# Reshaping a minibinder for an M57 family metalloprotease

How can a small protein grip a surface that mixes exposed β-strands, hydroxyl groups and charges of both signs? Nonpolar contact buries surface, but polar groups that lose their water need new partners. That is the problem posed by this site on an M57 family metalloprotease from Bacillales.

Target sequence: MKKSISFALCFIFLFAVAQQTYAYALLGGKHKTNNLKFRITDFNGTYDKVGKPLNNAIADWNATSTKISFTSGGVGSEITIKAKNFGNVSWSGRCTNYRDLIIAGNYTGSVIEGNLYYLNQNSYSANKVKGVWGHELGHALGLAHVSGTNRLMYSTDARTVYKPTSDEINGVNSLYK

Starting binder: MKKKNLTKRERIEEALIIAVHLIHLLIRKAKNEEEYEKYDEAQEMVREILDEEFGDPAKYEMELI

Predicted starting complex, target first:
Amino acid sequence: MKKSISFALCFIFLFAVAQQTYAYALLGGKHKTNNLKFRITDFNGTYDKVGKPLNNAIADWNATSTKISFTSGGVGSEITIKAKNFGNVSWSGRCTNYRDLIIAGNYTGSVIEGNLYYLNQNSYSANKVKGVWGHELGHALGLAHVSGTNRLMYSTDARTVYKPTSDEINGVNSLYK
Amino acid sequence: MKKKNLTKRERIEEALIIAVHLIHLLIRKAKNEEEYEKYDEAQEMVREILDEEFGDPAKYEMELI
Repeated sequence: MKKSISFALCFIFLFAVAQQTYAYALLGGKHKTNNLKFRITDFNGTYDKVGKPLNNAIADWNATSTKISFTSGGVGSEITIKAKNFGNVSWSGRCTNYRDLIIAGNYTGSVIEGNLYYLNQNSYSANKVKGVWGHELGHALGLAHVSGTNRLMYSTDARTVYKPTSDEINGVNSLYK
Repeated sequence: MKKKNLTKRERIEEALIIAVHLIHLLIRKAKNEEEYEKYDEAQEMVREILDEEFGDPAKYEMELI
């Protein structure tokens, strides 16, 4: 009886230590508002292969407990989303965050680009394409790369998740109240 | 000491990075689709030069393969 209790306490202690996991990482900027508009332009991907995964990535972010939302907009949108063939370069997606020249830390806008050279490949499943879009949306919100493949902000297409995890939610909650 | 030691190539890259940030302010101020499209086209020209001539992914947040 006494030995069984000691094993249970050691087990609980080990689980408590194992629950200290990776923290999110931040780029050092954010958008000024929580309700972000996006517009799609120069979008040469097909709906089934590229567009539907984009819509699902947006829906996944909008379904989080965070205060942010992405909604379709027009000329005044903070986020522009494009899909073009950039060729055989080392990236499948890219986000550029533009900064306010006067107020440090605030983004004036973001441009997200999907590279159709990779996203059109048969080896890119719908979930993998969605993961690329979801990852770039995370960059637009101000999230940086992390080291775990079980996180949306892992730096390569070797991710095992394709929508925001608790790590991304925690990061966004630190930036957007 | 910072800028006086930049190469010509480094000065060109810095000027183009500044230019795309300034063009983006114009994009954000666009009053209609025509202005947006003109400013977006101008920004795309500068971004294409940056990609072709300098190829530095560190200036963008990227999803690596």

All structures and outcomes here are computed, not measured.

The 65-residue binder meets the target with two helices and a C-terminal tail. Each round makes swaps in the incumbent, the best design so far, and is compared with it.

## Round 1: histidine 24 to methionine, glutamate 63 to arginine

Q: Imagine the starting binder with only these swaps. How does its affinity compare?

A: Predicted affinity is higher, and this becomes the incumbent. In helix 1, Met24 keeps histidine's contacts with the target's Tyr98 and Gly109 and adds Thr108. In the tail, Arg63 finds no lasting partner but removes an acid from beside the target's Glu136. Either better packing or less repulsion could be responsible.

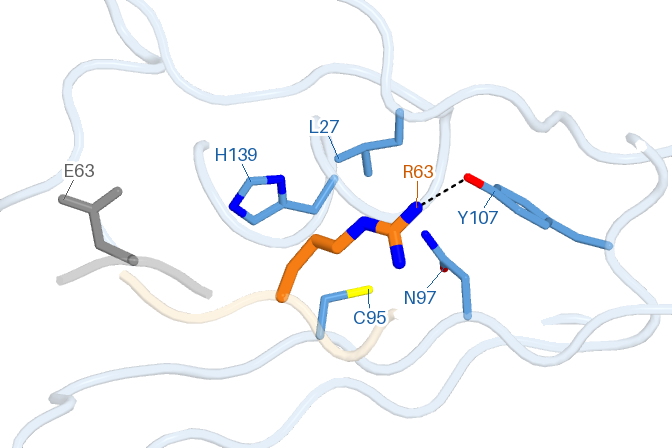
Glutamate 63 to arginine near Cys95, Asn97 and His139, with the old binder overlaid on the new pose, the old side chain gray, the new one orange and target residues blue. Each close-up shows one of several predicted models, with close polar atoms joined by dashes; some don't hold up in repeat predictions, and the text doesn't count them.

## Round 2: valine 20 to leucine, arginine 63 to isoleucine

Q: Do these swaps disrupt association with the target?

A: No, association is predicted to improve, and both carry forward. Leu20 rests against the target's Tyr98, as valine does. Unlike the unpartnered arginine, Ile63 lies against the target's Arg94 and Thr96. Its neighbour Met62 gains a backbone hydrogen bond to the target's Asn97, suggesting a better-seated tail, though neither swap is tested alone.

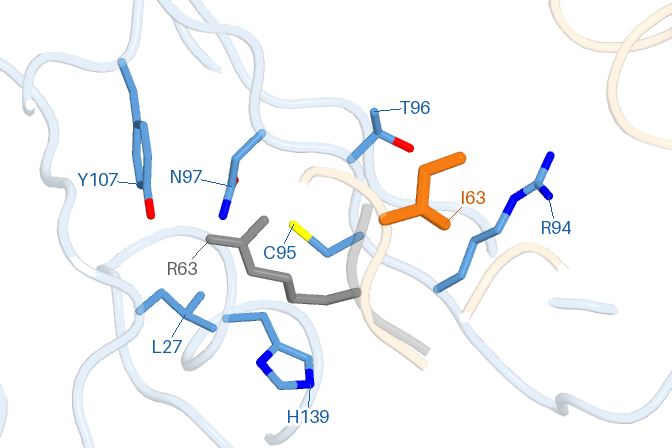
Arginine 63 to isoleucine, near the target's Arg94, Cys95 and Thr96.

## Round 3: aspartate 40 to tyrosine, glutamine 43 to valine

Q: Would this pair disrupt binding?

A: Yes, severely in the prediction, so the incumbent stays. In helix 2, Tyr40 touches the target's Thr80, Lys82 and Val111 but gives up aspartate's salt bridge to Lys82. Val43 only grazes the target's Tyr98, to which glutamine can hydrogen-bond. The added aromatic contact apparently cannot repay these polar losses.

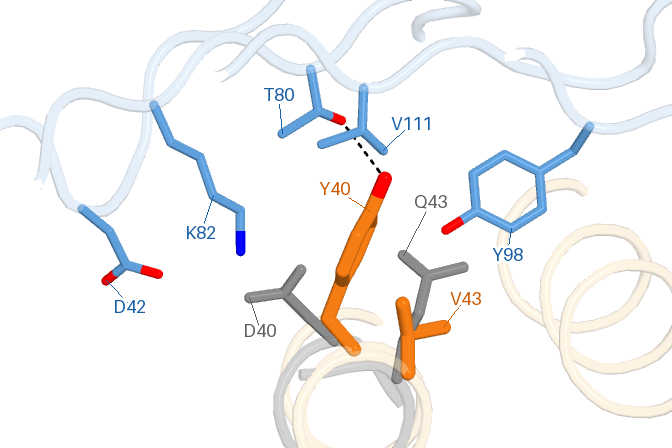
Aspartate 40 to tyrosine and glutamine 43 to valine, with the target's Thr80, Lys82, Tyr98 and Val111.

## Round 4: glutamate 33 to isoleucine, glutamate 61 to tyrosine

Q: What do you predict for target engagement?

A: Engagement is probably weaker, and the swaps are dropped. Ile33 in helix 2 still touches the target's Val75 but cannot replace glutamate's salt bridge to Arg39, a plausible cause. Tail position 61 has no stable partner before or after.

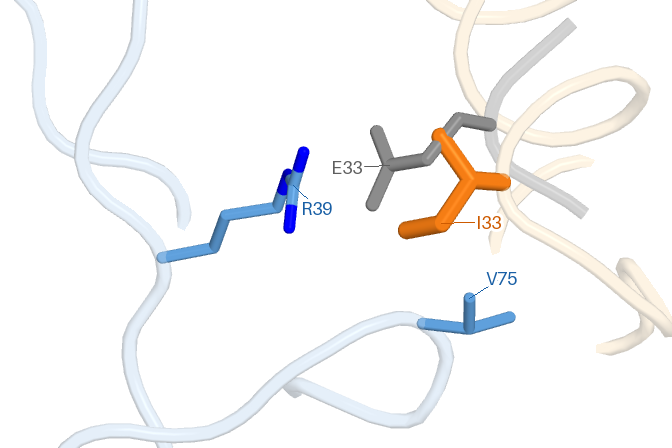
Glutamate 33 to isoleucine, beside the target's Arg39 and Val75.

## Round 5: lysine 31 to valine, tyrosine 36 to tryptophan, leucine 64 to glutamine

Q: Does this variant gain or lose affinity?

A: It gains predicted affinity and becomes the incumbent. Trp36 in helix 2 trades tyrosine's hydrogen bond to the target's Thr80 for broad contact across Arg39, Thr41, Val75 and Thr80. Val31, in the loop between the helices, merely brushes Val75. Gln64 preserves leucine's contacts with the target's Leu27 and His139 and its backbone bond to Cys95. The larger ring is a plausible contributor, but it is not isolated.

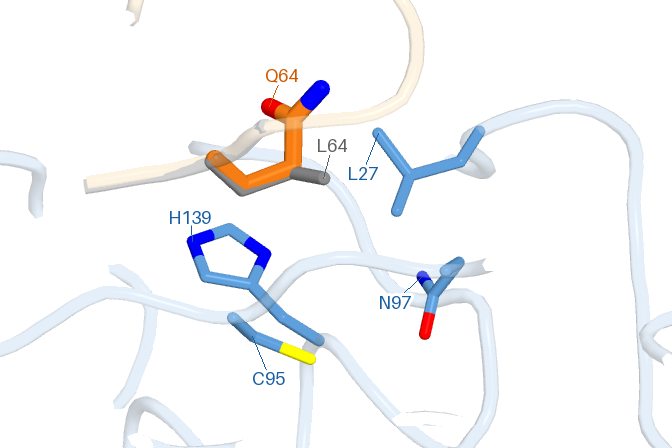
Leucine 64 to glutamine, among the target's Leu27, Cys95 and His139.

## Round 6: histidine 21 to asparagine, aspartate 56 to glutamate, methionine 62 to leucine

Q: If only these positions change, how does affinity compare?

A: Predicted affinity is lower, so the incumbent holds. Asn21 in helix 1 keeps histidine's hydrogen bond to the target's Arg99 backbone but loses contact with Tyr98. Leu62 gives up methionine's hold on the target's Thr96, Asn97 and Tyr98, and the binder's Gln64 loses its backbone bond. Position 56 makes no lasting contact either way. A loosened tail may explain part of the drop.

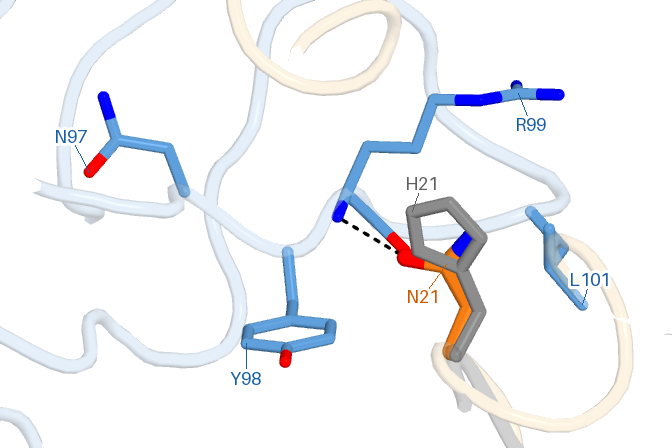
Histidine 21 to asparagine, near the target's Tyr98, Arg99 and Leu101.

## Round 7: methionine 24 to isoleucine, isoleucine 63 to arginine

Q: Is association disrupted?

A: Yes, the predicted loss is large, and both swaps are discarded. Ile24 touches the target's Tyr98 and Thr108 but misses Gly109, and the binder's His21 and Arg28 each lose a hydrogen bond. Arg63 keeps isoleucine's contacts but brings positive charge beside the target's Arg94. Arginine's presence in round 1's improvement may only mean that glutamate is poorer still, or that Met24 supplies that gain.

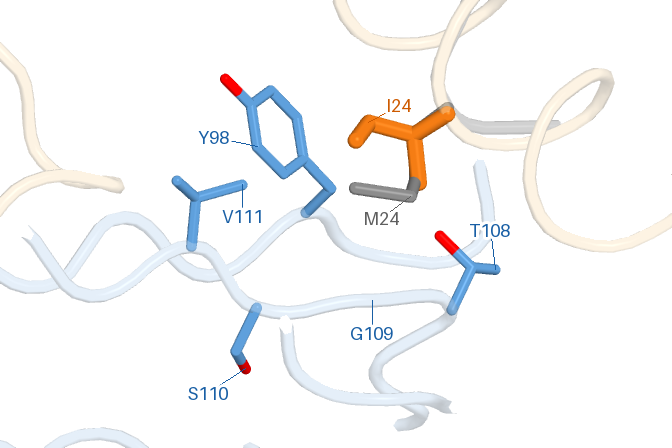
Methionine 24 to isoleucine, near the target's Tyr98, Thr108 and Gly109.

## Round 8: methionine 24 to arginine, glutamate 44 to glutamine

Q: Would binding be disturbed by these swaps?

A: Yes, modelled binding weakens, and the incumbent remains. Arg24 keeps only the target's Tyr98, with which the binder's Leu20 and His21 lose touch. In helix 2, neutral Gln44 forfeits salt bridges to the target's Lys82 and Lys84. Escaping the nearby acid, the target's Glu113, seems insufficient compensation.

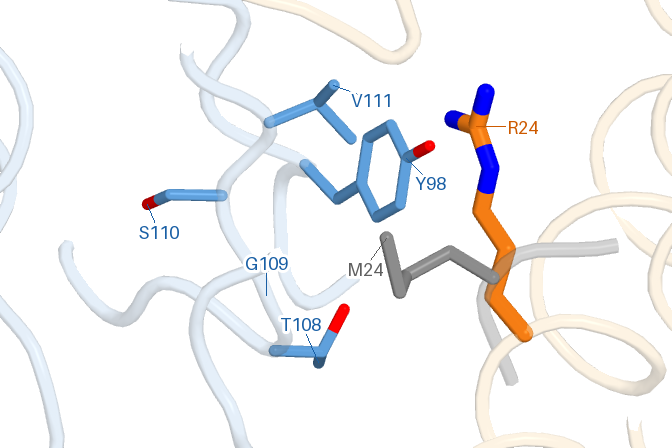
Methionine 24 to arginine, near the target's Tyr98, Thr108 and Gly109.

## Round 9: valine 31 to lysine, aspartate 56 to glutamate

Q: What consequence do you expect for engagement?

A: Probably no change in engagement, and the incumbent is kept. Lys31 loses only a glancing touch on the target's Val75, and loop position 56 remains unpartnered. This suggests that Val31 adds little in round 5 and that Glu56 costs little in round 6.

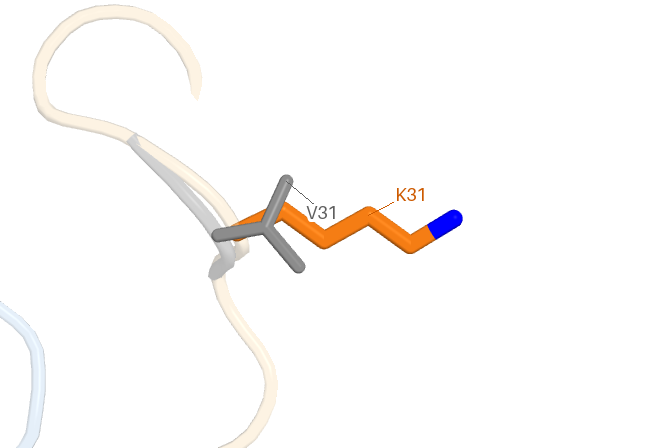
Valine 31 to lysine, with no target residue close enough to draw.

## Round 10: histidine 21 to aspartate, asparagine 32 to tryptophan

Q: Is affinity lost or gained?

A: Much predicted affinity is lost, and neither swap survives. Like asparagine, Asp21 keeps the bond to the target's Arg99 backbone but leaves Tyr98. Loop residue 32 only skims the target's Val75, before and after. The binder's Ile65 also loses a hydrogen bond to the target's His145. Histidine's ring may matter, though the contacts do not fully explain so large a drop.

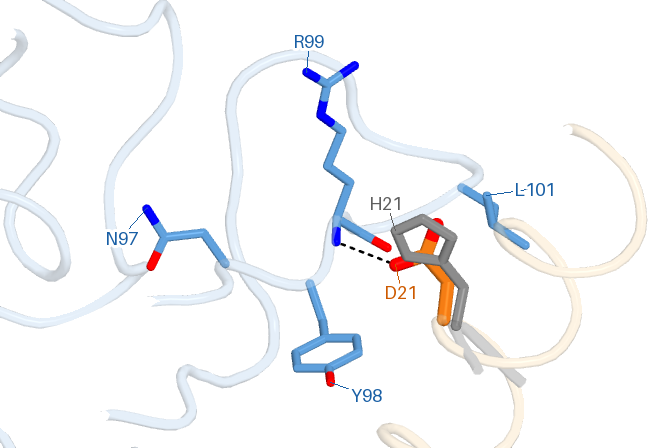
Histidine 21 to aspartate, near the target's Tyr98, Arg99 and Leu101.

## Round 11: methionine 24 to valine, tryptophan 36 to tyrosine

Q: Picture the incumbent with these smaller side chains. How does affinity compare?

A: Predicted affinity is far lower, so the incumbent stands. Val24 reaches the target's Tyr98 but neither Thr108 nor Gly109, and Tyr36 lets go of the target's Thr41 and Thr80. Both helices cover less of the target, and both losses may count.

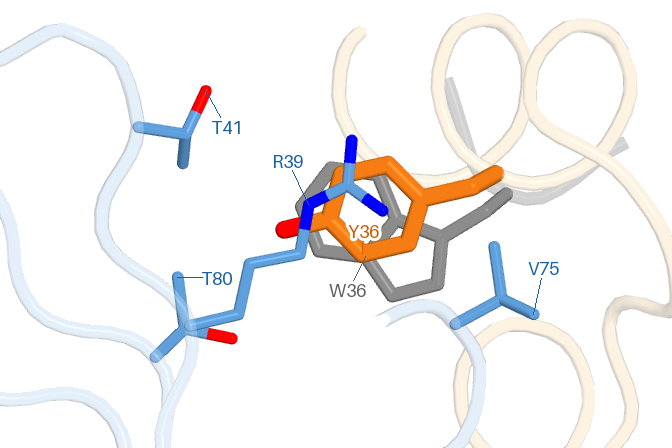
Tryptophan 36 to tyrosine, with the target's Arg39, Thr41, Val75 and Thr80.

## Round 12: methionine 24 to glutamine, glutamine 64 to tyrosine

Q: Does this combination disrupt association?

A: Yes, predicted association suffers, and the swaps are set aside. Tyr64 keeps glutamine's contacts and adds the target's Asn97. Gln24, although about as long as methionine, misses the target's Gly109. As with every replacement for Met24, the binder's His21 loses its bond to the target's Arg99, hinting that methionine helps seat helix 1.

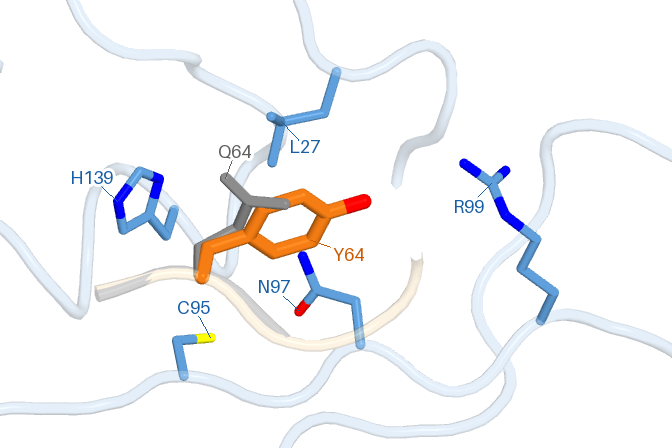
Glutamine 64 to tyrosine, among the target's Leu27, Asn97 and His139.

## Round 13: leucine 25 to methionine, aspartate 40 to arginine

Q: Would these changes interfere with binding?

A: Yes, binding is predicted to weaken, and the incumbent continues. Met25 in helix 1 has only a faint version of leucine's contact with the target's Thr108. Arg40 pairs with the target's Asp42 but now faces like charge at Lys82. Together with round 3, this suggests that Lys82 is the more useful partner.

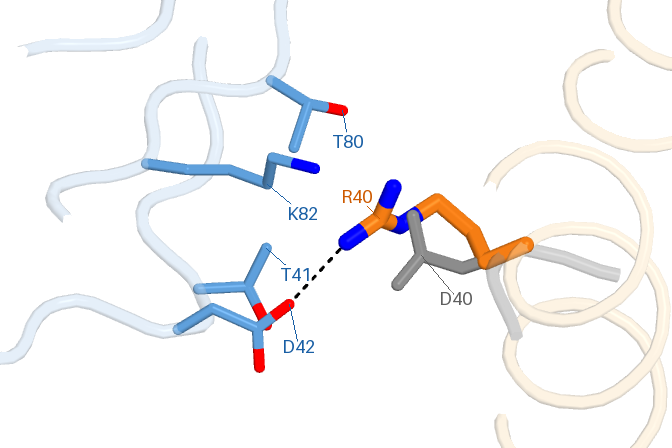
Aspartate 40 to arginine, near the target's Asp42 and Lys82.

## Round 14: arginine 28 to histidine, isoleucine 63 to tyrosine

Q: How do you expect engagement to respond?

A: It probably weakens, and the swaps are not kept. Arg28 in helix 1 hydrogen-bonds to the backbone of the target's Gly76, Ser77 and Thr108 and forms a salt bridge with Glu78. The shorter histidine hardly reaches Thr108. Since Tyr63 preserves isoleucine's contacts, the lost network is the likelier cause.

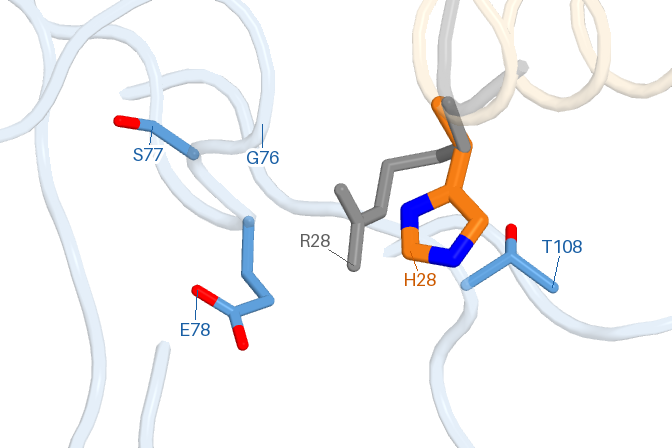
Arginine 28 to histidine, with the target's Gly76, Ser77, Glu78 and Thr108.

## Round 15: glutamine 64 to arginine, isoleucine 65 to valine

Q: Does the variant lose or gain affinity against the incumbent?

A: It loses predicted affinity and is dropped. The pose shifts, and neither new residue holds a stable contact. Gone are Gln64's backbone bond to the target's Cys95 and Ile65's contacts with the target's Trp91, Arg94, His139 and His145. The binder's Met62 loosens too, suggesting that the tail grips as a unit.

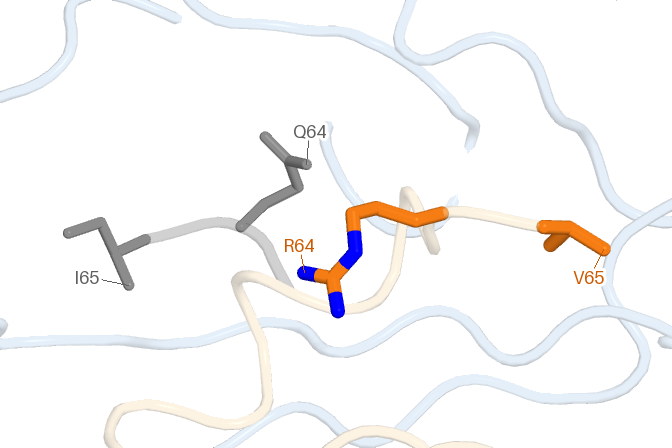
Glutamine 64 to arginine and isoleucine 65 to valine, with the old binder overlaid on the new pose and no target residue close enough to draw.

## What this target wants from a binder

The best design comes from round 5 and carries Leu20, Met24, Val31, Trp36, Ile63 and Gln64. Its modelled interface is confident, and its predicted binding is far better than the starting binder's.

Final binder: MKKKNLTKRERIEEALIIALHLIMLLIRKAVNEEEWEKYDEAQEMVREILDEEFGDPAKYEMIQI

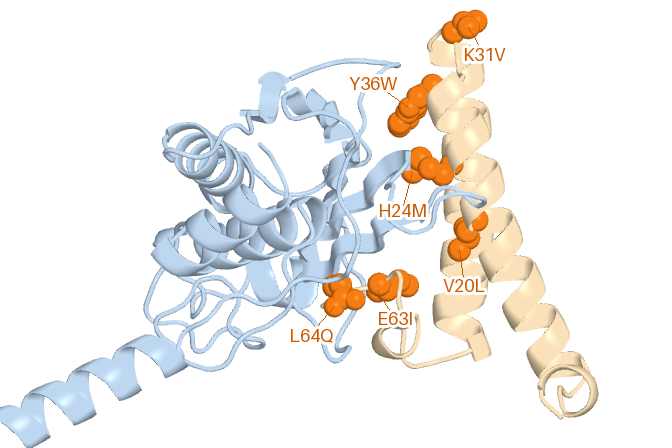
The final complex, with the target pale blue, the binder pale orange and side chains that differ from the start as orange spheres.

Because swaps come in groups, preferences at single positions are inferences. In helix 1, the predictions favor surrounding the target's Tyr98 with nonpolar Leu20, the ring of His21 and flexible Met24, which also reaches Thr108 and Gly109. They favor a long, positive hydrogen-bond donor at binder position 28.

In helix 2, they favor a broad aromatic at 36 and acids at 33, 40 and 44, facing the target's Arg39, Lys82 and Lys84. In the tail, they favor nonpolar Met62, Ile63 and Ile65, with Gln64 or the original leucine keeping the backbone paired to the target's strand.

The predictions argue against branched or polar replacements for Met24, removing those acids, placing positive charge beside the target's Arg94 or Lys82, and dislodging the tail.